User: What chemical problem does this site on a MarR family protein from Lentzea pose for a 66-residue minibinder?

Target: MQPRSFAGSPDAQVVTGERGARTTPERLAVVLRRYREAMKDALEAQDYRPIPPTAYWFTIELARQAGTVGDLARRLEMTKQAASRLADQLAALGYCDRERSETNRRQVLLSATAEGQGAAMVLLAAIQKVDASMLASLDKDQREAFHQALGQMLG

Starting binder: MTEEQKKEIIEALREHPGYPKGAVDSFVKIIEEGGDYLDAALDIALNMMKQDPKLYERVAKRLEKL

In silico complex, binder last:
């Protein structure tokens, strides 16, 4: 038995579940989940080994440009410890190689393997596909305003 | 990037063996359409081509001329 509310009672709106207004973080969580699900599904469809969602951006960035653990940590705004752990995970999956630098034998250079390059290609295409479908109802000015607002929020 | 440079990279990607055609087709759309992901796609494409050094050298030289 649903409670009958009078003149816009908060109880009536709360009882209707997901039909009520969503907060900004709730909307962002849905958006992020759509990206992550698309990336996961795309890897599976192309027969790549699953990548933990926390490692998606490291996978893409490593395929863009090789570097030391410190380089990847800076580019992805994370600690060296976090970057090292993600590199270990990707190496165990066969997506990351380690080799000593030719100019400094004490430095270890991380690079994407052939499989890692392919996985990064699939992840990036999945991201763009979500953008194309999710933003399809927006015109050029609306998309620019959206991106500008996000940039302003992140300062 | 010129349309001629995009076509050169796309041809090289389709010549590269060892990647699923569906994945390559999806990636080529990023390069054709441009936008926010174009620079990342170009970085990845050139690194993929390094697996065939002759193809990589040929494409890199053509991009320099274009």
């Amino acid at each position: 038995m649903q409670p009958r509310s009078f003149a816009g009672s908060p109880d009536a709106q709360v009882v209707t579940g997901e039909r009520g207004a969503r907060t900004t973080p709730e909307r962002l969580a849905v958006v992020l989940r759509r990206y992550r699900e698309a990336m996961k599904d795309a890897l599976e469809a192309q027969d790549y080994r699953p990548i933990p969602p926390t490692a998606y951006w490291f996978t893409i960035e490593l395929a863009r440009q090789a570097g030391t653990v410190g380089d990847l940590a800076r580019r992805l705004e994370m600690t060296k410890q976090a970057a090292s752990r993600l590199a270990d995970q990707l190496a165990a999956l066969g997506y990351c190689d380690r080799e000593r630098s030719e100019t400094n034998r004490r430095q270890v250079l991380l690079s994407a393997t052939a499989e890692g390059q392919g996985a990064a290609m699939v992840l990036l295409a999945a991201i763009q596909k979500v953008d194309a479908s999710m933003l399809a109802s927006l015109d050029k000015d609306q998309r620019e305003a959206f991106h500008q607002a996000l940039g302003q929020m992140l300062g | 990037m010129t349309e001629e440079q995009k076509k050169e990279i796309i041809e090289a990607l389709r010549e590269h063996p060892g990647y699923p055609k569906g994945a390559v087709d999806s990636f080529v759309k990023i390069i054709e359409e441009g936008g926010d992901y174009l620079d990342a796609a170009l970085d990845i494409a050139l690194n993929m081509m390094k697996q065939d050094p002759k193809l990589y050298e040929r494409v890199a030289k053509r991009l320099e001329k274009l």

Reply: The binder must cover a mostly helical surface where nonpolar side chains lie beside polar and charged ones. Target Met121 and Leu124 offer greasy contact, while Arg64, Gln128, Lys129 and Asp131 need water or suitable partners. The structures here are models, so every effect on binding is a prediction, not a measurement.

User: What happens if binder Pro20, in a loop, changes to Phe?

Reply: Predicted stability is about the same, so the starting design remains the baseline. Proline only grazes target Gln46 and Tyr48, whereas the ring rests on target Ala114. Binder Lys21 gains contacts too, but binder Tyr37 leaves target Leu124, and the shifts may cancel.

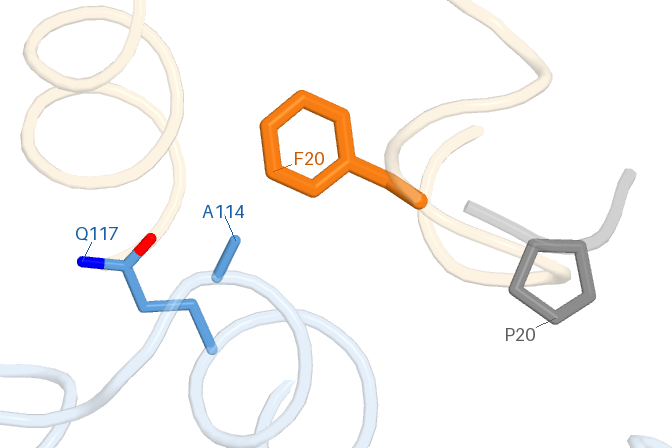
Pro20 to Phe near target Ala114 and Gln117, with the old binder laid onto the new pose; the old side chain is gray, the new one orange and target residues blue. In every panel, a dashed line is a polar contact in that particular model; the text goes by what most predictions agree on, which may be fewer bonds.

User: How about Ile44 to Asn with Gln51 to Trp, in helix 3?

Reply: The pair is predicted to destabilize the complex. Isoleucine fits against target Ala63, Arg64 and Ala120, while asparagine shifts to Gln117 and Met121, hydrogen bonding to the Gln117 backbone. Trp51 touches target Ala114 as glutamine does. Lost nonpolar packing may matter, but the two effects cannot be separated.

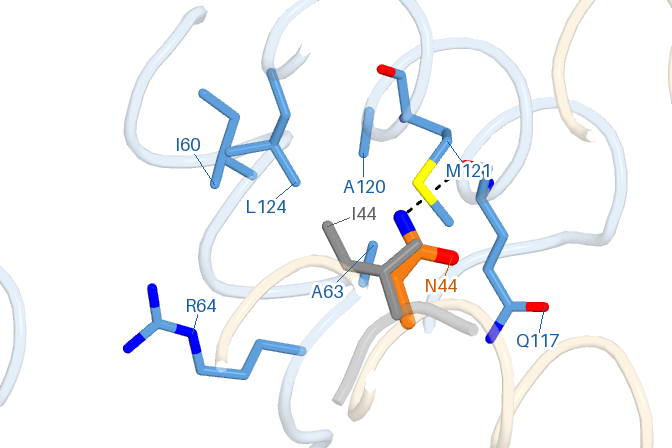
Ile44 to Asn among target Ala63, Arg64, Gln117 and Met121.

User: And Ile44 to Gln alone?

Reply: This also destabilizes the modelled complex. Glutamine keeps target Ala63 and Ala120 and bonds to the Met121 backbone, but both it and binder Ala40 lose Arg64. An amide seems a poor substitute for hydrocarbon here.

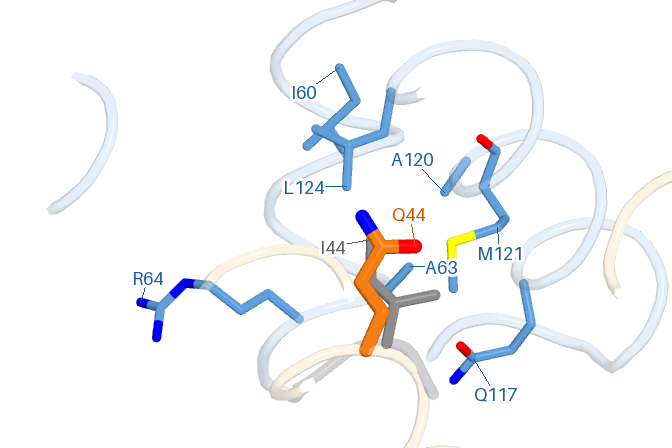
Ile44 to Gln beside target Ala63, Ala120 and Met121.

User: What does Ser26 to Asp do in helix 2?

Reply: It is predicted to stabilize the complex and becomes the baseline. Serine hardly reaches target Ala125, whereas aspartate forms a salt bridge with target Lys129. That pairing of opposite charges probably explains the gain.

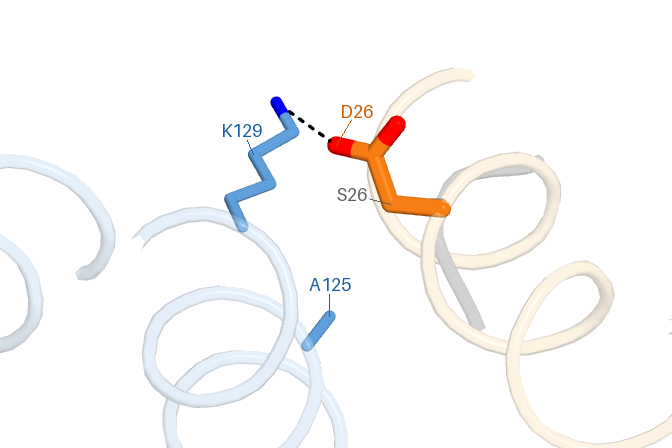
Ser26 to Asp near target Ala125 and Lys129.

User: What about Ile44 to Thr?

Reply: Strong destabilization is predicted. Threonine is branched like isoleucine but smaller and polar, and it only brushes target Ala63, Arg64 and Leu124. Binder Tyr19 and Asn47 each lose a hydrogen bond to the target backbone. All the replacements suggest that position 44 needs nonpolar bulk.

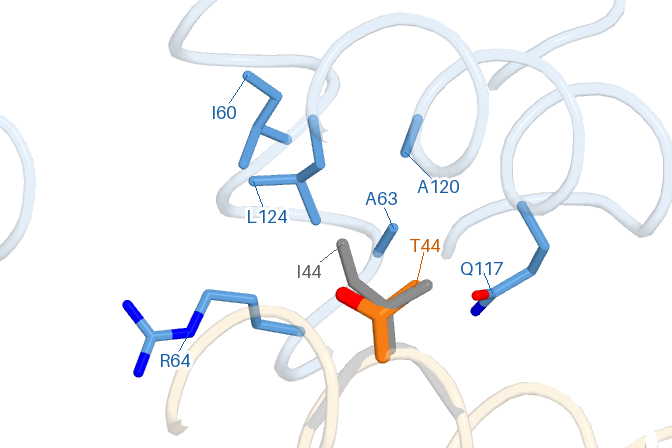
Ile44 to Thr near target Ala63, Arg64 and Leu124.

User: Suppose Phe27, in helix 2, becomes Asp.

Reply: That is predicted to destabilize the complex severely. Phenylalanine lies against target Met121, while the variant has no reliable placement, so its contacts are unknown. Trading a ring for a charge on this greasy surface is probably costly.

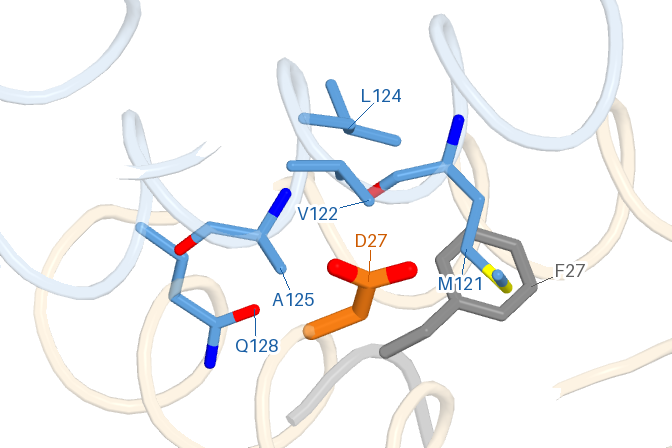
Phe27 to Asp near target Met121 and Leu124, with the variant laid onto the earlier design's pose.

User: What if Ala23 goes to Leu in helix 2, and Ala40 to Ile in helix 3?

Reply: Together they stabilize the predicted complex, and both join the baseline. Ala23 touches target Gln46, whereas leucine reaches the nonpolar Met121 and Val122. Ile40 keeps alanine's partners, target Arg64 and Leu124, and binder Phe27 gains Leu124. Fuller hydrophobic coverage plausibly outweighs some losses elsewhere, though neither change can be credited alone.

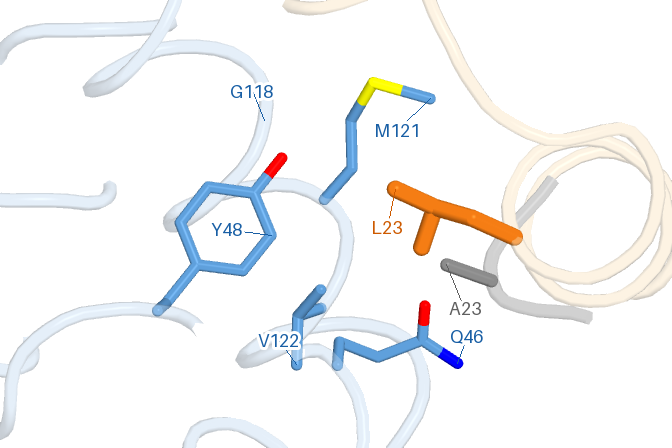
Ala23 to Leu near target Gln46, Met121 and Val122.

User: How does Ile30 to Met in helix 2 fare with Met48 to Leu in helix 3?

Reply: The prediction is a large destabilization. Met30 retains target Leu124, Ala125 and Gln128, adding a backbone hydrogen bond to Gln128, and Leu48 retains target Gln117. The damage may lie nearby: binder Leu23 loses Val122, Phe27 loses Leu124, and the Asp26 salt bridge breaks.

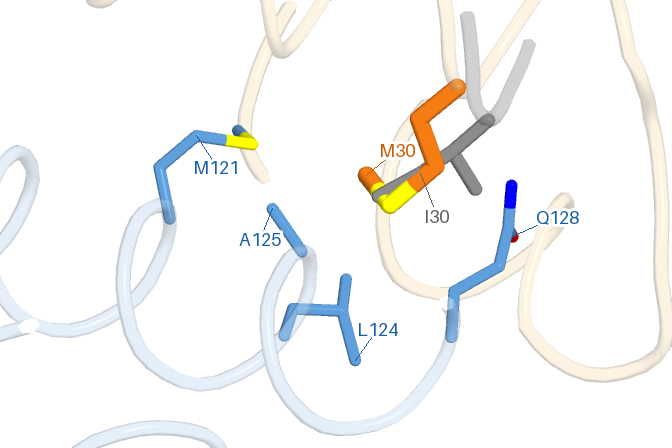
Ile30 to Met against target Leu124, Ala125 and Gln128.

User: Consider Ile30 to Val, Glu33 to Ala, Tyr37 to Asn and Ala60 to Met.

Reply: This step is predicted to stabilize the complex, and the whole set enters the baseline. In helix 2, Val30 keeps isoleucine's partners, while Ala33 gives up a hydrogen bond to target Gln128. In helix 3, Asn37 covers less than tyrosine but bonds to both target Gln128 and Asp131, which suits an amide. Position 60, in helix 4, has no steady target contact either way. Binder Leu23 also gains target Tyr48, and binder Asp36 gains His147. Smaller side chains may let the helices settle better, but no change is isolated.

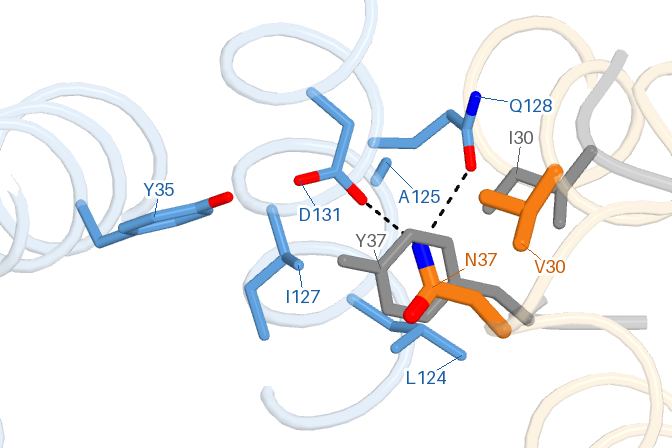
Tyr37 to Asn and Ile30 to Val near target Leu124, Gln128 and Asp131.

User: And Leu23 to His, Ala33 to Thr, Asn37 back to Tyr and Asn47 to Ser?

Reply: These destabilize the modelled complex. His23 abandons leucine's hold on target Tyr48, Met121 and Val122. Thr33 bonds to target Gln128, while Tyr37 loses that bond but covers more surface. Ser47, in helix 3, keeps the bond to the target Ala63 backbone and adds one to Gln117. The new polar contacts may not repay the lost packing at position 23.

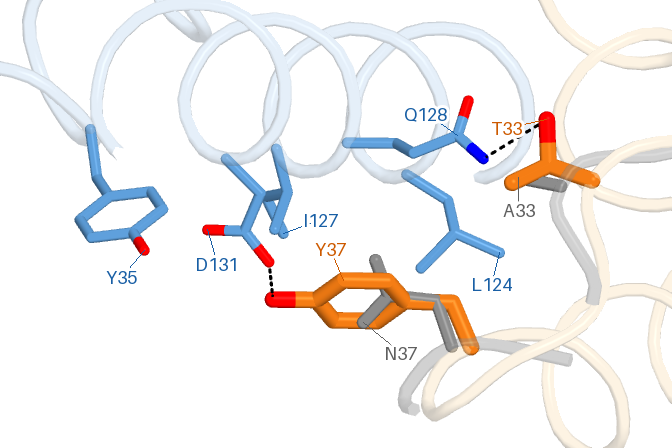
Asn37 to Tyr and Ala33 to Thr near target Ile127, Gln128 and Asp131.

User: What comes of changing Tyr19, in the loop, to Met?

Reply: It is predicted to destabilize the complex greatly. Tyrosine sits on target Gly118 and hydrogen bonds to the Ala114 backbone, while methionine does neither and touches Met121. Glycine leaves room for a flat ring, so shape and hydroxyl may both matter. New hydrogen bonds from binder Asn47 and Gln51 apparently do not compensate.

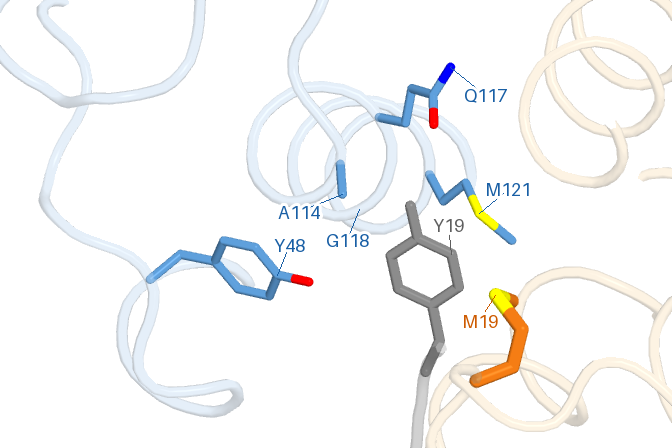
Tyr19 to Met near target Ala114, Gly118 and Met121.

User: What about Asp26 to Val, Asp36 to Tyr, Asp43 to Glu and Gln51 to Lys?

Reply: A large loss of stability is predicted. Val26 trades the salt bridge with target Lys129 for contact with Met121. Tyr36, in a loop, still touches target His147 but lacks aspartate's hydrogen bond. Glu43 preserves the salt bridge with target Arg64, and Lys51 stays peripheral. Binder Tyr19 also loses its grip, so several losses could contribute.

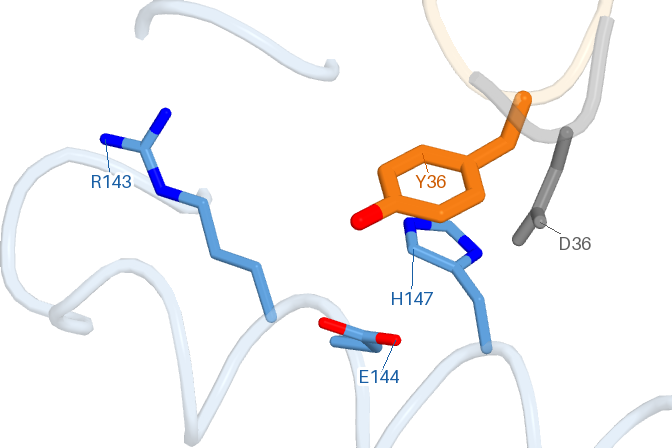
Asp36 to Tyr near target Arg143, Glu144 and His147.

User: Suppose Phe27 becomes Trp and Ala33 becomes Ser.

Reply: The modelled complex is strongly destabilized. Trp27 keeps target Met121 but loses Leu124, and binder Leu23 leaves target Tyr48. Ser33, like alanine, only skims target Gln128. The larger ring may fit poorly, although it is not tested alone.

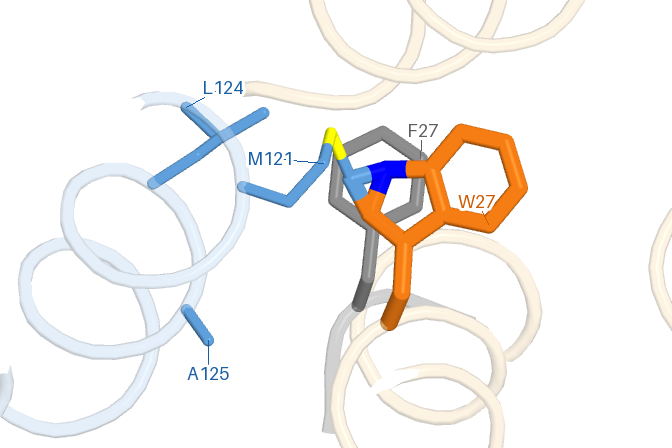
Phe27 to Trp beside target Met121, Leu124 and Ala125.

User: How about Asp43 to Tyr and Gln51 to Leu, both in helix 3?

Reply: They are predicted to destabilize the complex sharply. Tyr43 lies against target Arg64 but cannot form aspartate's salt bridge, and Leu51 turns a glancing contact with target Ala114 into packing. The missing charge pair is a plausible cause, though the changes come together.

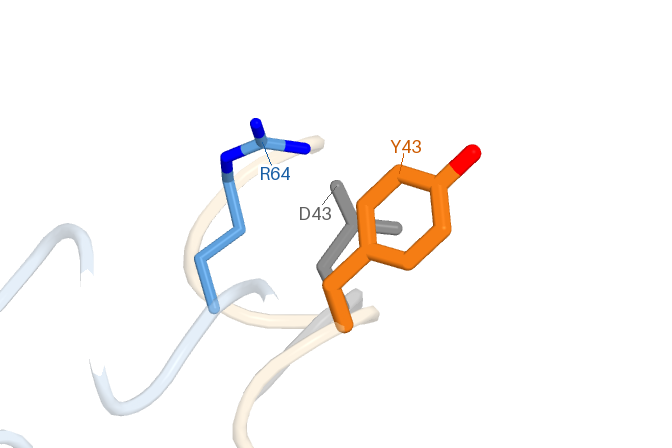
Asp43 to Tyr beside target Arg64.

User: What does binder Met48 to Tyr do?

Reply: It greatly destabilizes the predicted complex. Both side chains touch target Met121, but binder Leu23 loses target Tyr48, and binder Gln51 gains a bond to Gln117. The ring may disturb how the binder sits, though these contacts hardly explain so large an effect.

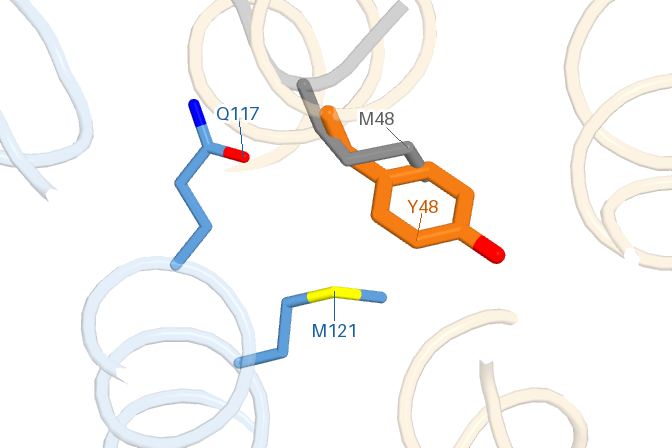
Binder Met48 to Tyr near target Gln117 and Met121.

User: And Leu23 to Ile, Phe27 to Leu, Asp36 to Glu and Asn37 to His?

Reply: Marked destabilization is predicted. Ile23 keeps leucine's partners, but Leu27 loses target Leu124. Glu36 loses the hydrogen bond to target His147 and approaches the like-charged Asp131. His37 keeps the Asp131 bond but drops the one to Gln128, and the binder Asp26 salt bridge disappears. Even modest substitutions may add up to a poor fit.

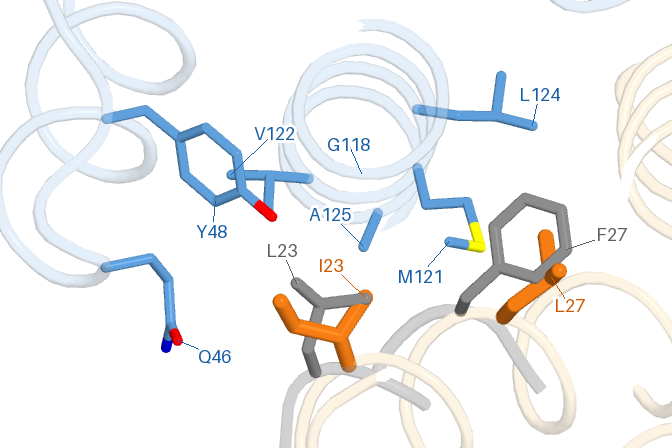
Leu23 to Ile and Phe27 to Leu near target Tyr48, Met121, Val122 and Leu124.

User: What if binder Met48 becomes Asp?

Reply: Predicted stability is essentially unchanged, and the baseline stands. Aspartate keeps target Met121 and adds Gln117, while binder Tyr19 and Ile44 also reach Met121. This position apparently need not be hydrophobic, despite the result with tyrosine.

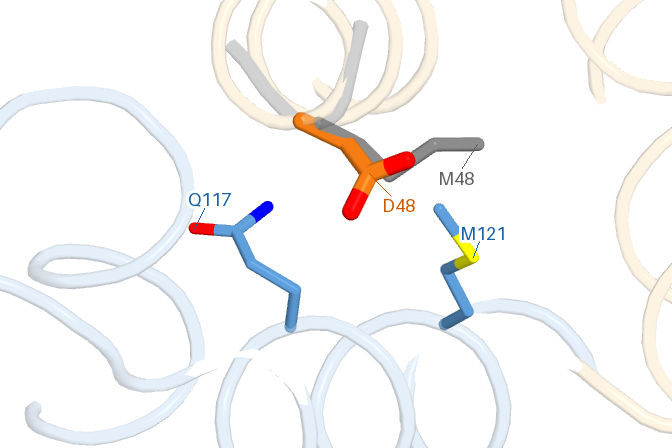
Binder Met48 to Asp near target Gln117 and Met121.

User: Which design is best overall?

Reply: The current baseline, which has a confidently modelled interface and is predicted to form a far more stable complex than the start. It carries Ala23 to Leu, Ser26 to Asp, Ile30 to Val, Glu33 to Ala, Tyr37 to Asn, Ala40 to Ile and Ala60 to Met.

Final binder: MTEEQKKEIIEALREHPGYPKGLVDDFVKVIEAGGDNLDIALDIALNMMKQDPKLYERVMKRLEKL

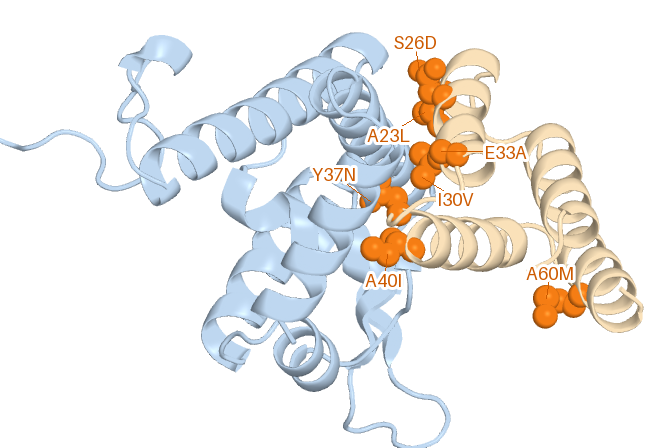
The final complex, with the target pale blue, the binder pale orange and side chains that differ from the start as orange spheres.

User: So what does this target want from a binder?

Reply: The predictions favor a closely fitted nonpolar centre. Binder Leu23, Phe27, Val30 and Ile40 cover the patch around target Met121 and Leu124, while binder Ile44 lies against Ala63 and Arg64. Binder Tyr19 supplies a ring over target Gly118 and a hydrogen bond to the Ala114 backbone.

Around that centre, they favor matched polar groups: acids at binder positions 26 and 43 for target Lys129 and Arg64, Asp36 for His147, and Asn37 for Gln128 and Asp131. Of these, only Asp26 has its predicted benefit isolated.

They argue against polar replacements at binder position 44, aspartate at 27, methionine at 19 and tyrosine at 48. Less certainly, they disfavor resizing Phe27 or removing either salt bridge. An extra hydrogen bond seldom appears to repay disturbed packing.